Side-chain changes in a minibinder against an HxlR family regulator

The site on this putative HxlR family transcriptional regulator, from the TACK group, posed a mixed chemical problem: a binder had to cover nonpolar side chains on a largely helical surface while accommodating the charged and polar groups beside them. All structures described here, and every gain, loss or absence of effect, were computed rather than measured.

Target sequence: MAKSNRAICLCPLEGVIDIISKKWALLIVNEIGNHGRIRYNDLMKEIQAISPKTLADTLKELVKYNLVKREAFNEIPPRVDYTLTKDGEELRKSIIPILQWALSKKGTVIAHCSCSI

Starting 66-residue binder: GPNSFLEVPFSDEDLDKLEEIFAEDEDEDAKEVREMIREAKAKGEKLSDQALALAARLIIRKLAKQ

The starting design, which served as the first lead, laid helix 3 across the site, with further contacts from its N-terminal loop and helices 1 and 2. Each step changed the binder and was compared with the current lead, from which it was made.

1. A55Q was predicted to be strongly damaging. Binder A55, in helix 3, had only grazed target L99, and the variant could not be placed reliably on the target. A longer, polar side chain may have fitted poorly beside that leucine, although no dependable contacts were available to confirm this.

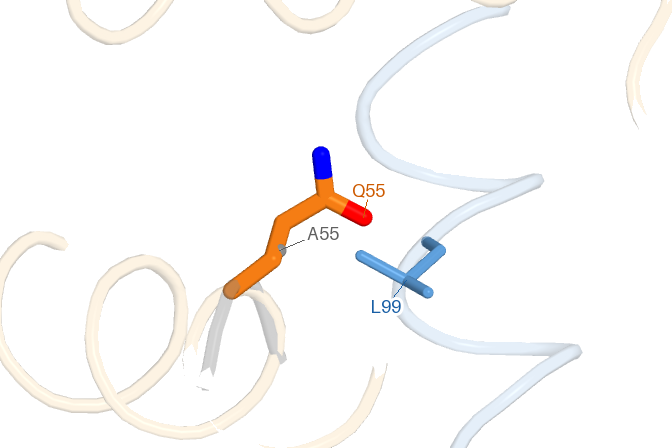
A55Q near target L99, with the variant laid onto the earlier design's pose; close-ups show the old side chain in gray, the new one in orange and target residues in blue. In every panel, a dashed line is a polar contact in that particular model; only those that persist from model to model count as bonds in the text.

2. L52E was also predicted to be severely damaging. The leucine in binder helix 3 had rested against target L99, whereas the glutamate variant had no trustworthy binding arrangement. The cost of burying a carboxylate against a nonpolar surface was a plausible cause.

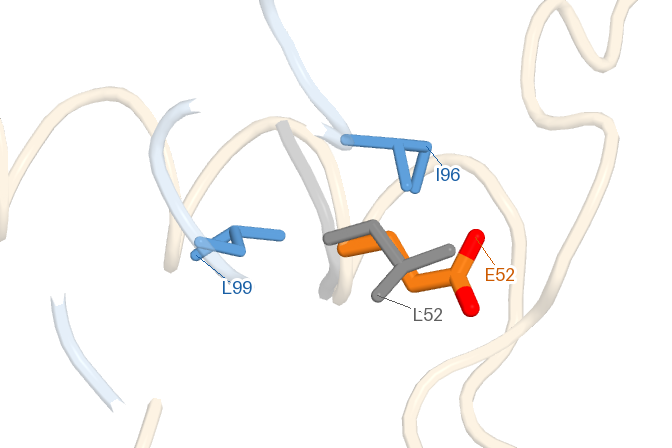
L52E, overlaid on the earlier pose, with target I96 and L99.

3. For I59M, the predicted effect was highly damaging. In helix 3, binder I59 had contacted target I98 and A102, and methionine kept only A102. Elsewhere, binder F5 gained target R92 and binder A55 gained target L99, while binder N3 lost target K93. The branched isoleucine probably filled the space beside target I98 better than the flexible methionine.

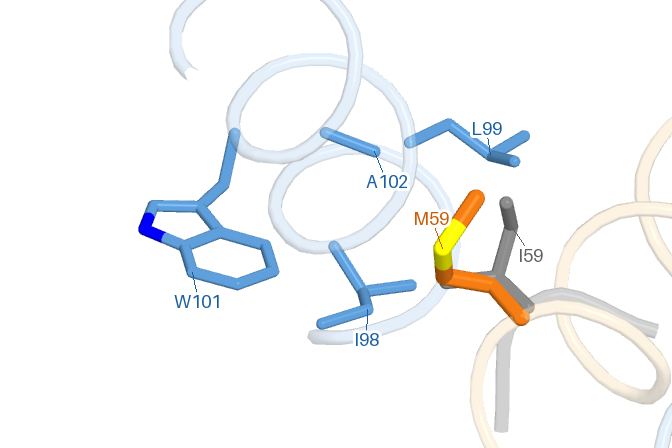
I59M with target I98, L99, W101 and A102.

4. L52A was predicted to be damaging by a wide margin. Where leucine had packed against target L99, alanine only skimmed target I95 and L99, and binder N3 again lost target K93. Because alanine introduced no charge, the result suggested that this position needed some nonpolar bulk.

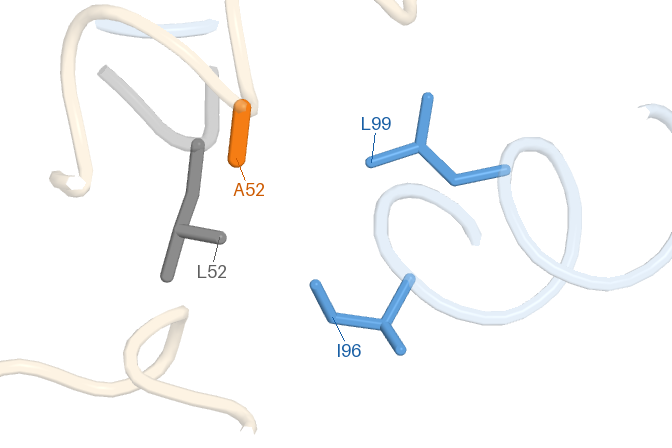
L52A with target I96 and L99.

5. The change A53W was predicted to be strongly damaging. Binder A53, in helix 3, had sat against target L26 and L27. Tryptophan kept both and reached target N30, I95 and I96, but binder F5 lost target N30 and I95, and binder N3 lost target K93. The large ring appeared to compete with the binder's own loop for surface that was already covered.

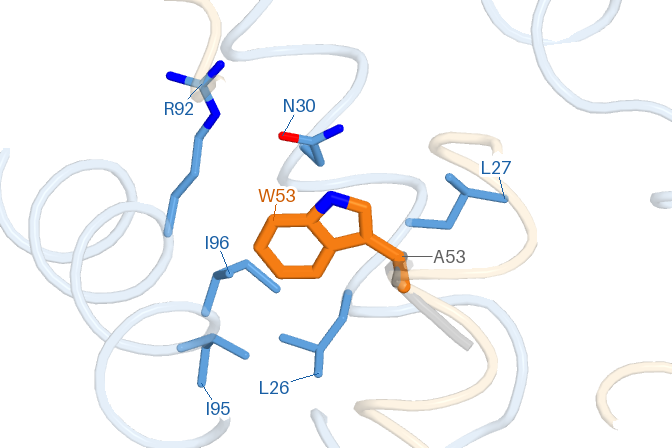
A53W with target L26, L27, N30, R92, I95 and I96.

6. Together, F5W+L52A+A53L were predicted to be severely damaging. Binder F5, in the N-terminal loop, had covered target N30, I95 and I96, while the two helix 3 residues had met target L99, L26 and L27. No reliable complex emerged. L52A had been damaging alone and might have sufficed, so the other two changes could not be judged.

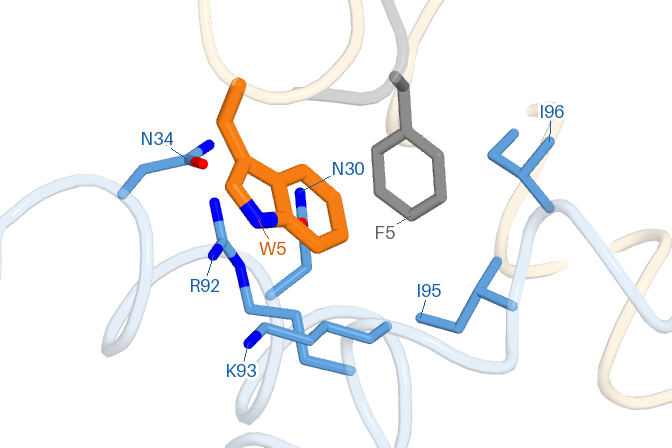
F5W, overlaid on the earlier pose, with target residues including N30, I95 and I96.

7. Q66D was predicted to be tolerated, with no clear gain or loss. Both side chains at the binder's C-terminus only brushed target A111 and H112, which may explain why the added charge mattered little. In the N-terminal loop, binder F5 traded target N30 and I95 for R92 and K93, binder L6 gained target N30, and binder N3 lost target K93. The starting design remained the current lead.

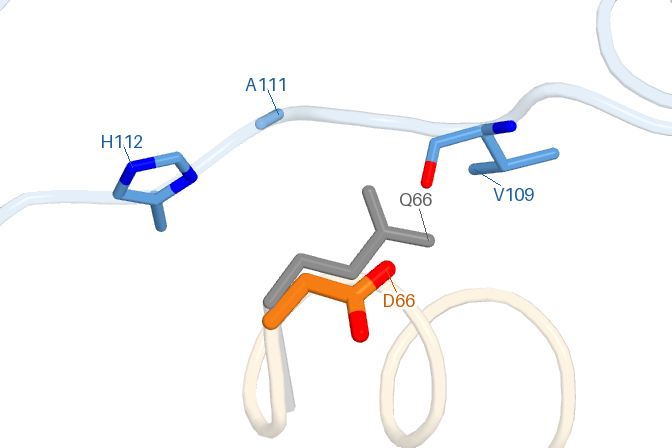
Q66D with target V109, A111 and H112.

8. L18F was predicted to be advantageous. In helix 1, binder L18 had contacted target L103, and phenylalanine kept that contact while extending to target L99. The aromatic ring probably covered the two leucines more completely, and the gain came despite binder N3 losing target K93. This variant became the current lead.

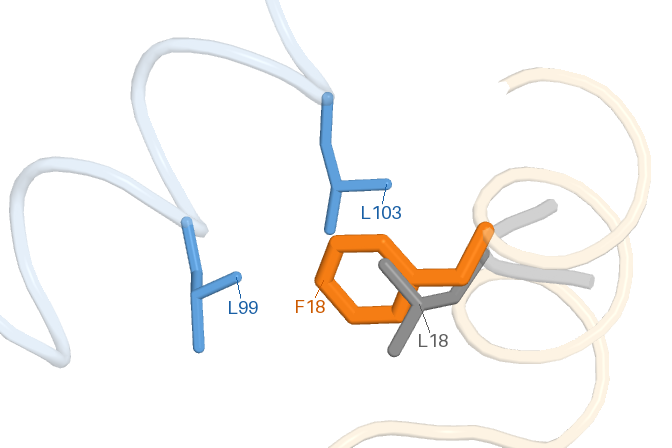
L18F with target L99 and L103.

9. D49K, made on the L18F lead, was predicted to be highly damaging. Binder D49, in helix 3, had formed hydrogen bonds with target N30 and N34 while lying near the like charge of target E31. Lysine exchanged those bonds for a salt bridge to E31, and binder I59 gained target L99. In this background, better charge pairing apparently did not repay the lost hydrogen bonds.

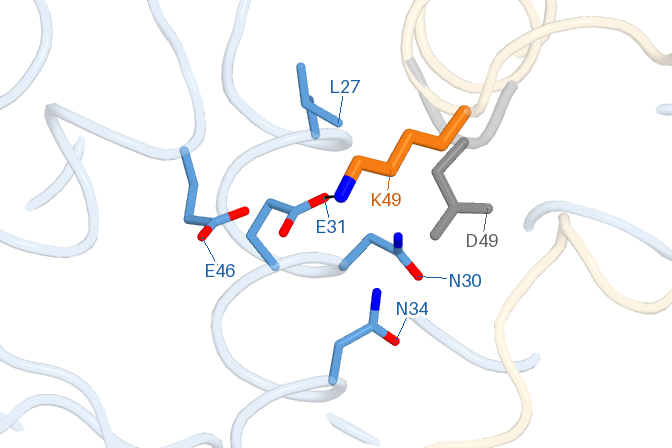
D49K with target L27, N30, E31, N34 and E46.

10. For K17I, the prediction was strongly damaging. Binder K17, in helix 1, had lain against target L103 in the current lead, but the variant's placement was uncertain. Isoleucine would ordinarily suit a leucine neighbor, so that contact did not explain the result.

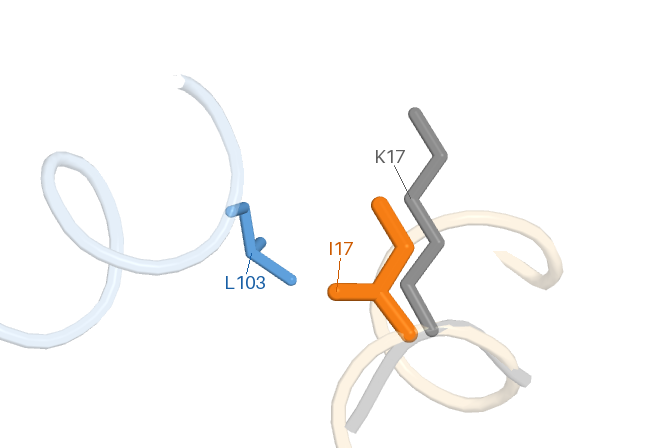
K17I, overlaid on the earlier pose, with target L103.

11. L63I was predicted to be tolerated and left the current lead in place. Near the end of binder helix 3, both isomers rested on target W101, consistent with the indole accepting either aliphatic shape.

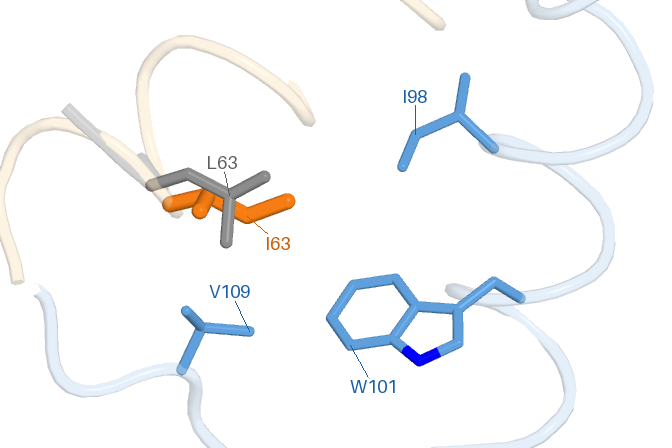
L63I with target I98, W101 and V109.

12. The combination D14E+D49K+Q50E was predicted to be severely damaging. Binder E14, in helix 1, retained target L103, and binder E50, in helix 3, retained target L27. Binder K49 again paired with target E31 at the expense of the hydrogen bonds to target N30 and N34. Step 9 made D49K a likely contributor, although the three effects were not separated here.

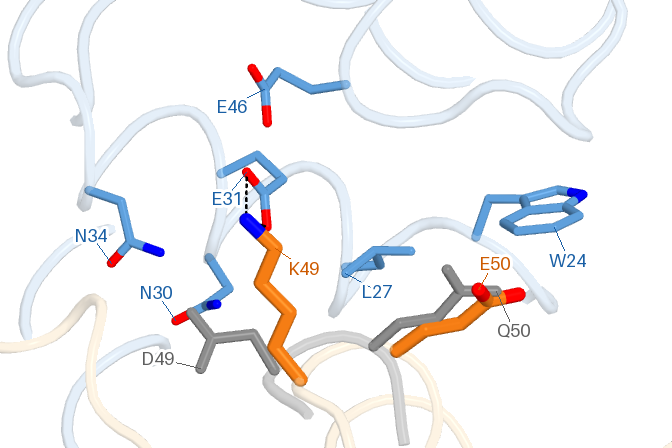
D49K+Q50E with target W24, L27, N30, E31, N34 and E46.

13. F5L+I21K+A56I was predicted to be heavily damaging. In the current lead, binder F5 had touched target R92, binder I21 in helix 1 had met target A102, and binder A56 in helix 3 had met target L99. The variant gave no dependable binding mode. A charge beside A102 or crowding at L99 could have been responsible, as could loss of the aromatic ring, but no change was isolated.

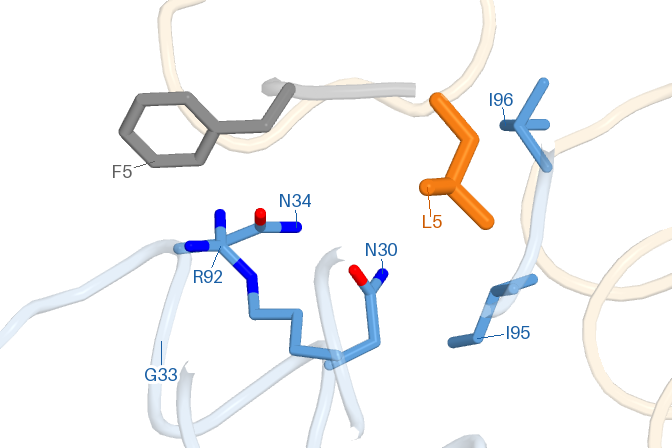
F5L, overlaid on the earlier pose, with target residues including N30, R92, I95 and I96.

14. D49K+R57A+L63I was predicted to be advantageous, and all three changes joined L18F in the current lead. Binder K49 replaced the hydrogen bonds to target N30 and N34 with the salt bridge to E31, as before. In helix 3, binder R57 had hydrogen-bonded to the backbone of target S21 and lain along S21, K22 and K23, whereas alanine kept only a packing contact with S21. Binder R61 took over the backbone hydrogen bond, and binder I60 also reached S21. Binder I63 contacted target I110 as well as W101.

Removing an arginine from beside two target lysines may have eased repulsion and let the helix settle differently. Alone, D49K had been strongly damaging and L63I neutral, but R57A was never tried alone, so the benefit could be assigned only to the combination.

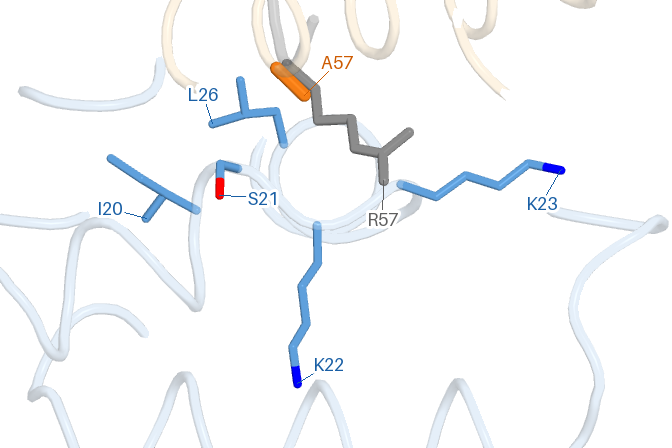
R57A with target I20, S21, K22, K23 and L26.

15. D14E was predicted to be tolerated, with essentially no effect, and was not carried forward. Either acidic side chain in binder helix 1 lay against target L103, and the extra methylene found no new partner.

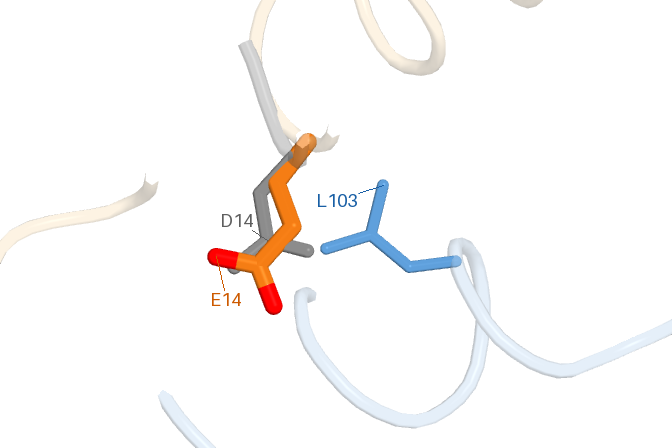
D14E with target L103.

16. For N3S+L6E+L52V, the prediction was that the changes were tolerated, leaving the current lead as it was. In the N-terminal loop, binder position 3 exchanged a marginal approach to target N34 for equally faint ones to N30 and R92. Binder L6 had covered target N30, I95 and I96, whereas glutamate held no consistent contact. Binder V52 only grazed target I95, I96 and L99, loosening the leucine's contact with L99, and binder F10 lost target Q100. The contacts did not explain why these losses cost so little, although valine may have preserved bulk that alanine lacked in step 4.

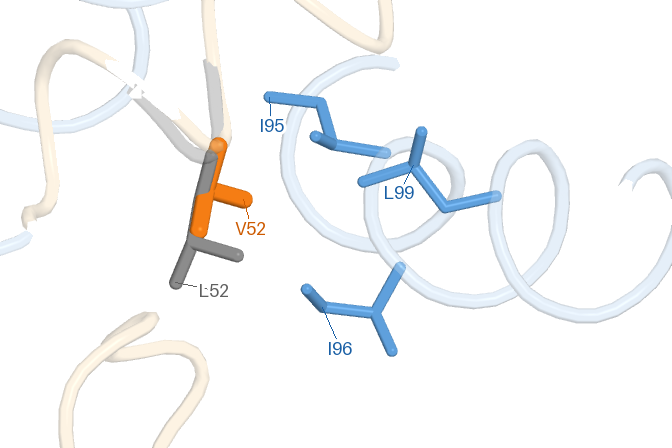
L52V with target I95, I96 and L99.

17. N3S alone was predicted to be tolerated, making no appreciable difference, and was not retained. Asparagine and serine both lay at the edge of contact with target N34, suggesting that this binder loop position contributed little in the current lead.

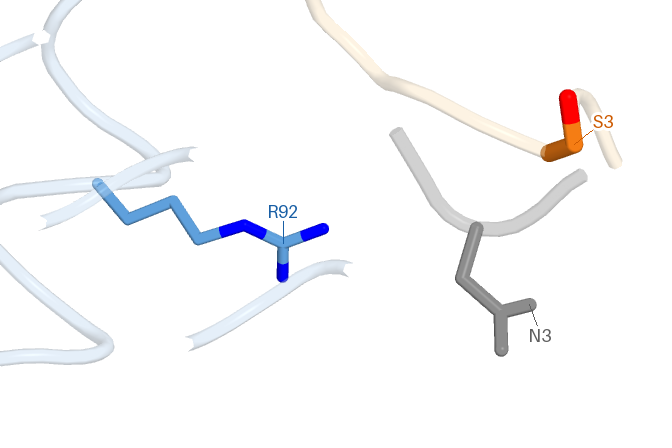
N3S with target R92.

The best design was the lead from step 14, carrying L18F+D49K+R57A+L63I. It was predicted to be far better than the starting design, and its interface was modelled with confidence.

Final binder sequence: GPNSFLEVPFSDEDLDKFEEIFAEDEDEDAKEVREMIREAKAKGEKLSKQALALAAALIIRKIAKQ

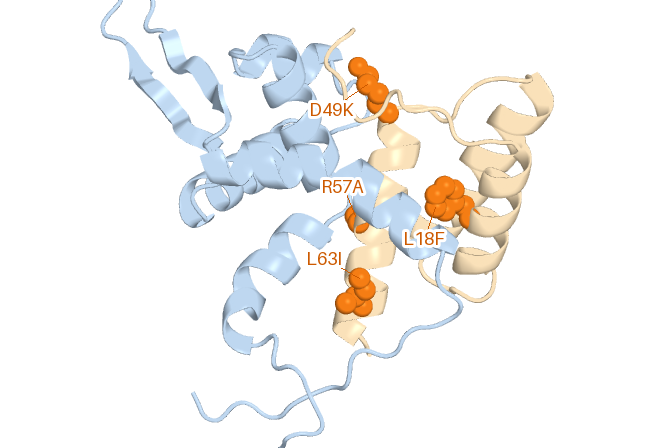
The final complex, with the target in pale blue, the binder in pale orange and side chains that differ from the start as orange spheres.

Overall, the predictions favored closely fitted nonpolar coverage of target I98, L99, A102 and L103. On the binder, that meant phenylalanine at position 18, isoleucine rather than methionine at 59, and leucine at 52, where valine was tolerated in one combination. Leucine or isoleucine at binder position 63 suited target W101. The predictions also favored keeping binder A53 and A55 small and retaining K17. At the polar part of the site, they favored binder K49 opposite target E31 only in company with A57 and I63, an arrangement in which binder R61 bonded to the backbone of target S21; otherwise, aspartate at 49 fared better. Binder positions 3, 14 and 66 accepted the polar replacements tried. The predictions disfavored alanine or glutamate at binder position 52, tryptophan at 53, glutamine at 55, isoleucine at 17, and lysine at 49 on its own.